# A helical minibinder against a polyketide cyclase/dehydrase

Let's start with a tryptophan. It sits in a helix of our target, a polyketide cyclase/dehydrase from Actinomycetota, and with nearby isoleucines it forms a hydrophobic patch. Across the site lie two phenylalanines, flanked by acidic residues.

Here is the target: MTERIEVQRTIAAAAPDVFAVLCDPQGHVAIDSSGMLQSAEGDPVGGVGDQFVVHMDREALNDFPEFGKYDVTVDITEFERDRLIAWTVLGKIQPPIGHVYGYRLEPTEDGSATVVTSFYDWSNIDPKWREAGIFPILSEGALRATLGILDRTVRRGYPRG

And here is the starting binder, 78 residues long: SRRRRFKRGLRRLIERLADDEAFERAIRAARRFLRNFDDDSSYDSVLFFLFALLERAPNDEIFDAVARFWREHKDDLE

Modelled complex:
Amino acid sequence: MTERIEVQRTIAAAAPDVFAVLCDPQGHVAIDSSGMLQSAEGDPVGGVGDQFVVHMDREALNDFPEFGKYDVTVDITEFERDRLIAWTVLGKIQPPIGHVYGYRLEPTEDGSATVVTSFYDWSNIDPKWREAGIFPILSEGALRATLGILDRTVRRGYPRG
Amino acid sequence: SRRRRFKRGLRRLIERLADDEAFERAIRAARRFLRNFDDDSSYDSVLFFLFALLERAPNDEIFDAVARFWREHKDDLE
Repeated sequence: MTERIEVQRTIAAAAPDVFAVLCDPQGHVAIDSSGMLQSAEGDPVGGVGDQFVVHMDREALNDFPEFGKYDVTVDITEFERDRLIAWTVLGKIQPPIGHVYGYRLEPTEDGSATVVTSFYDWSNIDPKWREAGIFPILSEGALRATLGILDRTVRRGYPRG
Repeated sequence: SRRRRFKRGLRRLIERLADDEAFERAIRAARRFLRNFDDDSSYDSVLFFLFALLERAPNDEIFDAVARFWREHKDDLE
């Protein structure tokens, strides 16, 4: 039984250029398809254990405005320069869920483009969360939307603050 | 009906949350969700709400109440 969703897109940019967006906290805000990520704080990540904070806003999203603004921490759990970045999200939820988001990059033979795989993996979530039976909480469509924005963002740039 | 049973279960969950002052924002969100719950409300909209609730107002008691509710009622909408 596979508890993982993957979508792919070939982006007309070199792998280092795509990867740089994914290492930048502001890059994650720029490509977010949900509208919940309003800003971020932190230095570009360079390895496992690096963290940055994203600022979420359900009031602006207007789905559950009563929940207001809150922060979550992105904690990098897999990292291979220009090839793989993956993370889990830490917040007030206890125990931590342990679901994993990430990107795998495979440059084309001439290096002018990159096959980018976006993935969401809940195969190793905490048993308490598994027993609740509410996963996955993310759709293939959501991953595909973010990938499309990443493509545009790499090619056209993004606001930095 | 199963949808009425589900709605009664959801109301009871919200009332249990209301006994805990620490979750005032969660209670307001939940009451608004219940007011808007209608015949067009989907399985996915309930899941999205429950996860948002747990994300913002986690503790073991609330988690157990939500998990018990979901196990008991998830099939009531099918």

Every structure and binding effect we discuss is a model prediction, not an experimental finding.

That tryptophan is the target's W129. The binder's helix 3 lies across both patches, with F51 against the target's I97, W129, I134 and I137. Helix 2 meets the target's D63 to F67, and helix 4 meets its K128 to I134. Each mutant changes the binder and is compared with the running best, initially the starting design.

## A binder loop and the tryptophan patch

We begin with A22→G, at a loop alanine with no steady target contact. The mutant scores far above the start and becomes the running best. Glycine makes no steady contact either, but the binder's R25 gains a hydrogen bond to the backbone of target E66. A more flexible loop may let helix 2 settle differently.

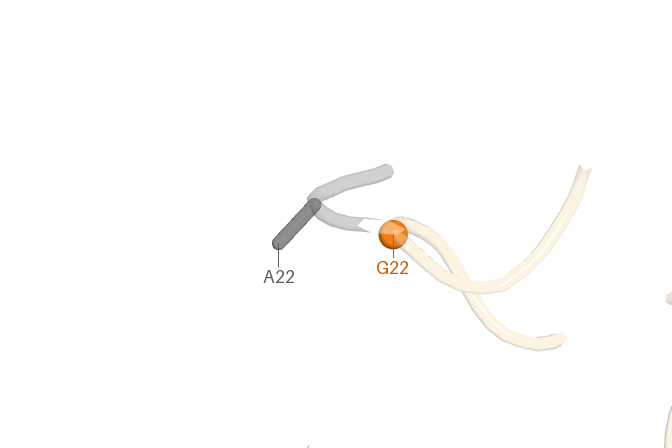
A22→G, with no target residue near enough to draw; close-ups show old side chains gray, new ones orange and target residues blue. Throughout, dashed lines are the polar contacts of just the one model drawn; a bond that most other predictions lack is treated as absent in the text.

Now L54→M, where the helix 3 leucine rests against the target's W129 and I134. Computed binding is essentially unchanged, so leucine stays. Methionine keeps W129 and lets go of I134, suggesting that a flexible aliphatic chain is an adequate substitute.

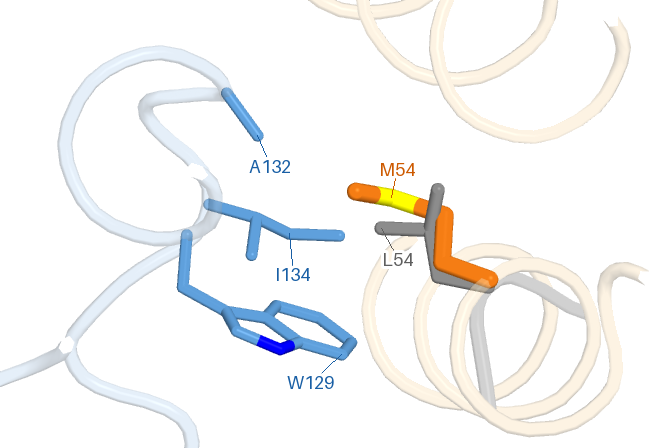
L54→M with target W129, A132 and I134.

What about L54→Y, replacing that same leucine with a ring? Computed binding goes down sharply. The mutant cannot be placed reliably on the target, so we have no contacts to read. Perhaps tyrosine is too bulky and rigid for this space.

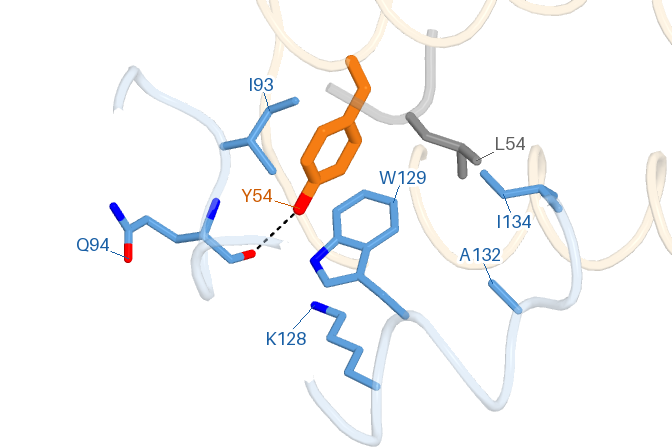
L54→Y with target I93, Q94, K128, W129, A132 and I134.

## The flanking helices and the phenylalanine patch

Take R28→H + A67→V. The arginine, in helix 2, grazes target E66, and the alanine, in helix 4, lies against target A132. The pair scores below the running best. Histidine hydrogen-bonds to E66 and valine still meets A132. Lost charge or a branched side chain in a helix could be responsible; we cannot separate them.

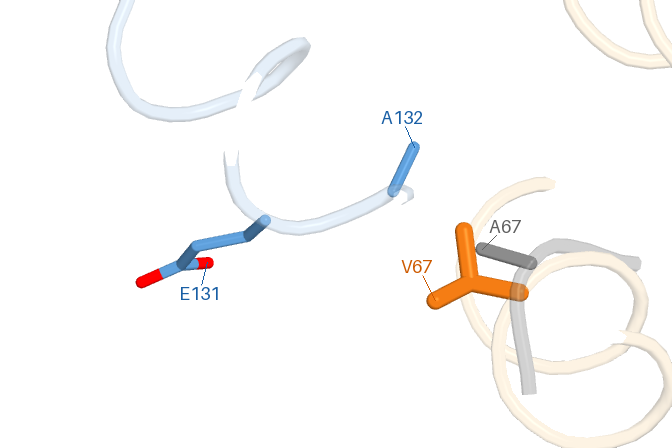
A67→V with target E131 and A132.

Next comes L50→F + R56→F, both in helix 3, where the leucine brushes target I134 and the arginine leans on target F67. This is computed to be strongly unfavorable. F56 keeps F67 and adds a backbone hydrogen bond to target K92, while F50 finds no steady partner. The binder's F51 and L54 both lose I134, so the added rings may shift the helix.

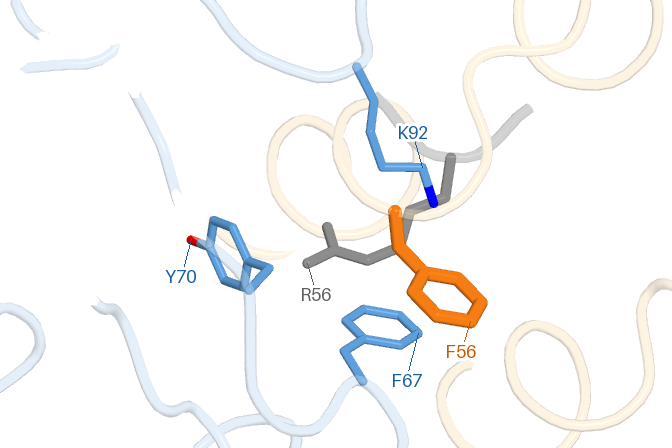
R56→F with target F67, Y70 and K92.

In R56→Y + D60→W, we replace the arginine beside target F67 and the aspartate that forms a salt bridge with target K128. Computed binding goes down. Tyrosine holds on to F67, tryptophan reaches the target's I93, P95 and K128, and binder D64 takes over the salt bridge. Binder F33 loses target F64, however, and R25 loses its hydrogen bond. The new surface apparently fails to offset such losses.

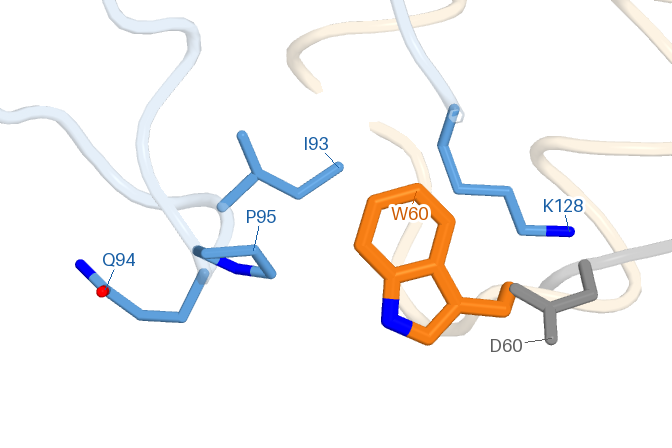
D60→W with target I93, Q94, P95 and K128.

Consider F33→I + L54→M, with the phenylalanine against target F64 and the leucine against target W129 and I134. The mutant scores level with the running best, which we keep. Isoleucine still reaches F64, and methionine again retains only W129. Since L54→M alone is neutral, position 33 seems not to need a ring.

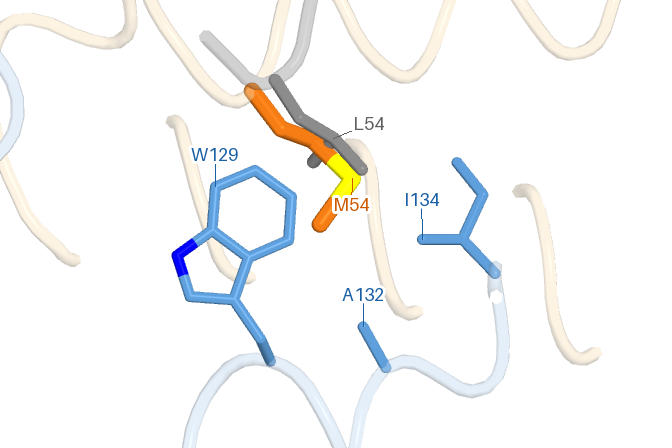
L54→M with target W129, A132 and I134.

F49→I makes the same swap in helix 3, at another phenylalanine touching target F64. It is computed to be unfavorable. Isoleucine contacts both F64 and F67 of the target, so the contacts alone don't explain this. Ring-to-ring packing may matter here.

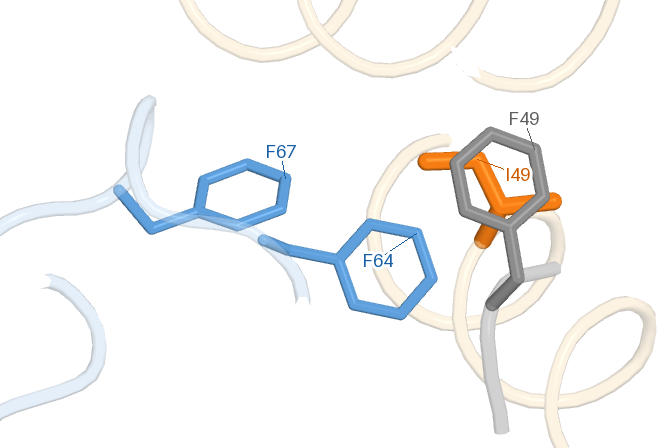
F49→I with target F64 and F67.

With R56→L, we change only the arginine next to target F67. This one scores below the running best. Leucine preserves that contact, as phenylalanine and tyrosine do, which suggests arginine offers something more, perhaps its charge or its ease in a partly exposed spot.

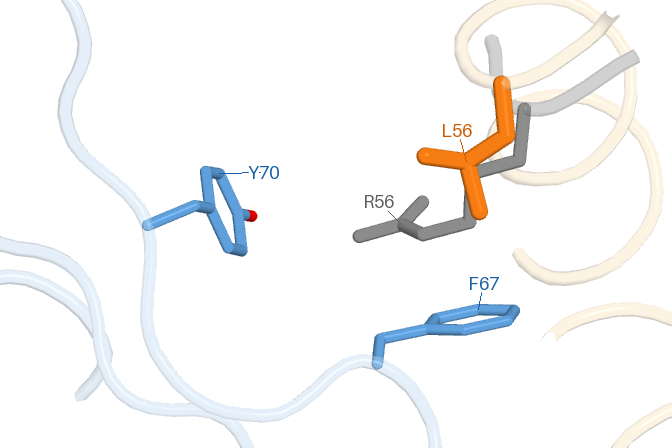
R56→L with target F67 and Y70.

## Around the target's I134

W70→S replaces a helix 4 tryptophan that covers target I134 and hydrogen-bonds to the backbone of target G133. Computed binding goes down steeply. Serine bonds to the backbone of both A132 and G133, but leaves I134, as do the binder's L47 and L54. The large ring probably holds this hydrophobic cluster together.

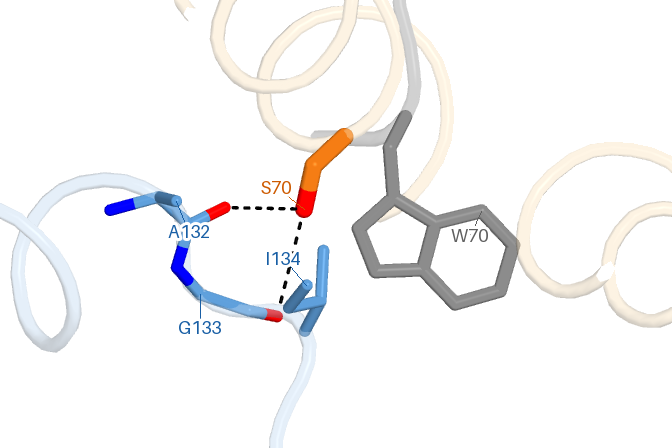
W70→S with target A132, G133 and I134.

Now L47→S + K74→L: the leucine sits on target I134, and the lysine just reaches target G133. The pair scores far below the running best. L74 remains peripheral, while S47 bonds to the backbone of target I137, and binder Y43 and D44 gain hydrogen bonds too. Binder F51 loses I134, and R32 and W70 lose their backbone bonds. Weakened hydrophobic packing is a plausible cause, though neither mutation is tested alone.

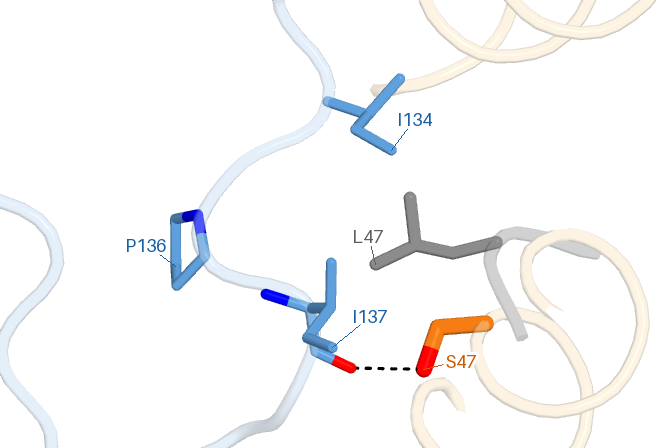
L47→S with target I134, P136 and I137.

## The acidic edge and the target's helix

In R25→F + L54→W, the arginine starts out bonded to the backbone of target E66, and the leucine lies on target W129 and I134. The combination is computed to be very unfavorable. F25 trades the hydrogen bond for contact with target F67, and W54 keeps both partners. Crowding at 54 would fit the tyrosine result, but losing the arginine could matter as well.

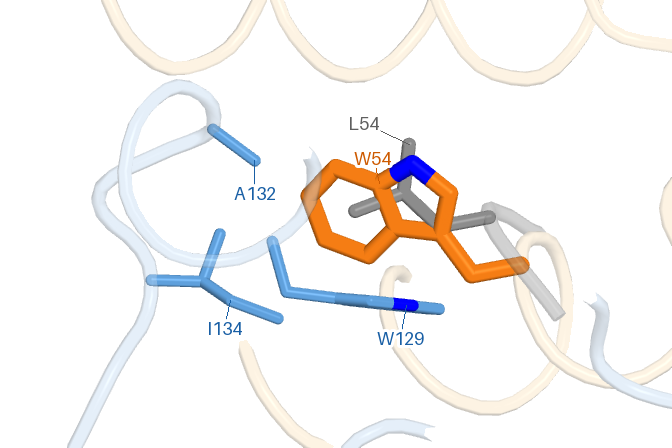
L54→W with target W129, A132 and I134.

Then we have R32→K + R71→M. R32 forms a salt bridge with target E66 and bonds to the backbone of target D63; R71 bonds to the backbone of target E131. Computed binding goes down. Lysine retains only the salt bridge, and methionine settles against the target's A132 and G133. Both backbone bonds are gone, and either loss may contribute.

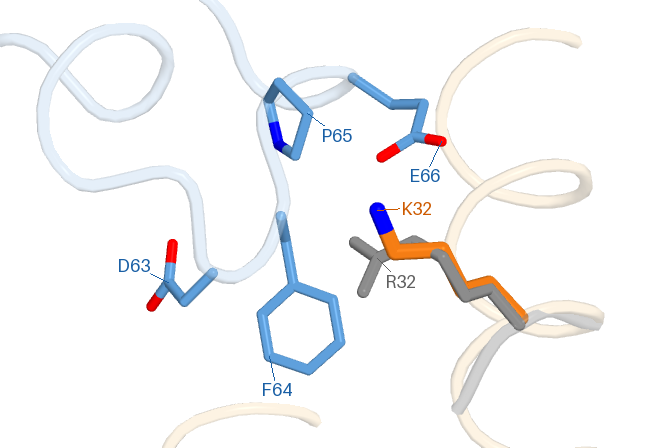
R32→K with target D63, F64, P65 and E66.

A67→R returns to the small residue facing target A132. The mutant scores far below the running best. Arginine touches the target's E131 and A132 but forms no salt bridge. Together with the valine mutant, this suggests little room between the helices.

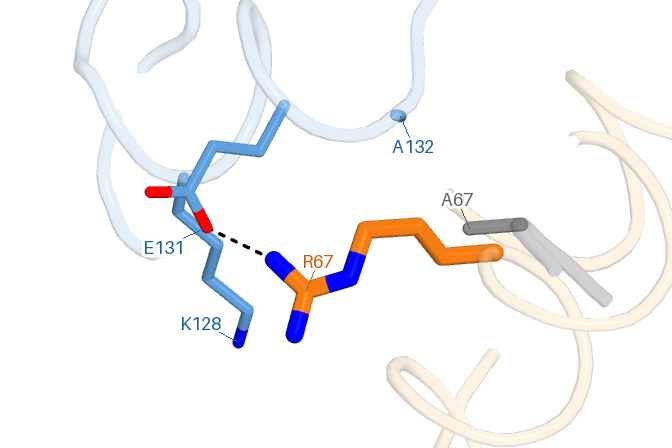
A67→R with target K128, E131 and A132.

## Along the binder's helix 3

A52→N changes an alanine resting on target F67. Computed binding goes up, and this mutant, still carrying G22, is our new running best. Asparagine keeps F67 and hydrogen-bonds to target R58, while binder L47 gains target I137. The small amide seems to add a polar partner without sacrificing packing.

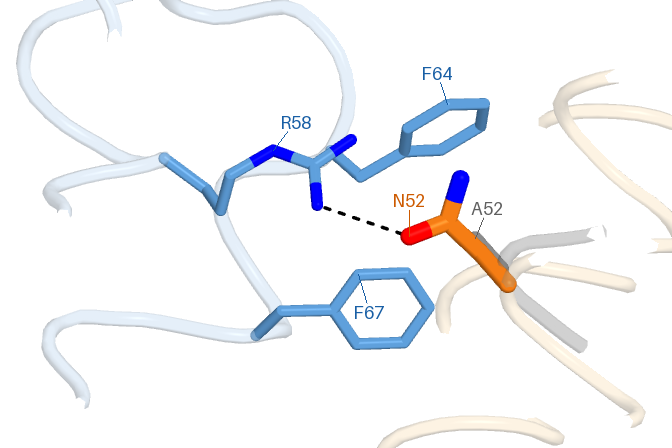
A52→N with target R58, F64 and F67.

E55→L replaces a glutamate that only skims the target's I93 and W129. It is computed to be strongly unfavorable. No dependable binding arrangement emerges, and those light contacts don't explain why. The charge may help orient the helix.

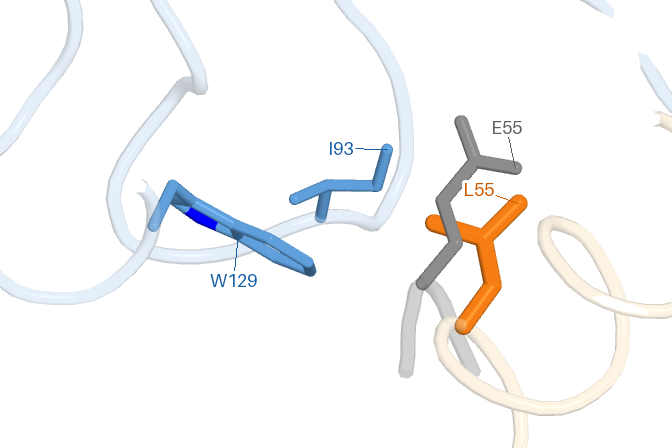
E55→L with target I93 and W129.

For L50→V + I62→V, neither original residue has a steady target contact in the running best. The pair scores above that design and replaces it. V50 now meets target I134, while V62, in helix 4, has no steady partner. Smaller side chains may let the helices sit more snugly, but the credit could belong to either mutation.

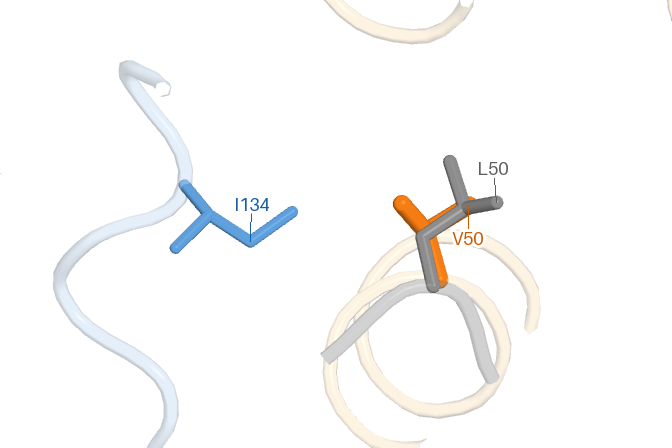
L50→V with target I134.

## What the target wants

The overall best carries A22→G + L50→V + A52→N + I62→V and scores far above the start, with a confidently predicted interface.

Its sequence is: SRRRRFKRGLRRLIERLADDEGFERAIRAARRFLRNFDDDSSYDSVLFFVFNLLERAPNDEVFDAVARFWREHKDDLE

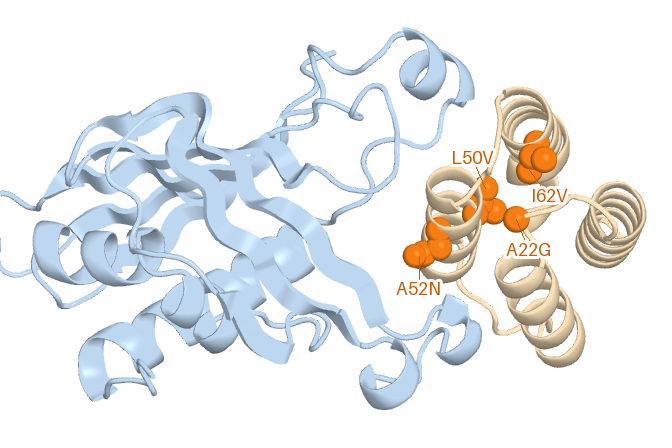
The final complex, with the target pale blue, the binder pale orange and side chains that differ from the start as orange spheres.

The predictions favor a hydrophobic center over the target's W129 and I134, built from the binder's L47, F51, L54, F63 and W70, with valine at 50 alongside valine at 62. Position 70 prefers its large ring, 54 takes leucine or methionine, and 67 appears to need a small residue. Against target F64, phenylalanine is favored at binder position 49, while 33 tolerates isoleucine.

Around that center, they favor asparagine at 52 for target R58, glutamate at 55, arginine at 56 and glycine in the loop at 22. Paired mutations argue more tentatively for keeping the binder's R25, R32, D60 and R71.

They disfavor rings at 54, bulk at 67, hydrophobic replacements at 55 and 56, and giving up packing on target I134 in exchange for hydrogen bonds.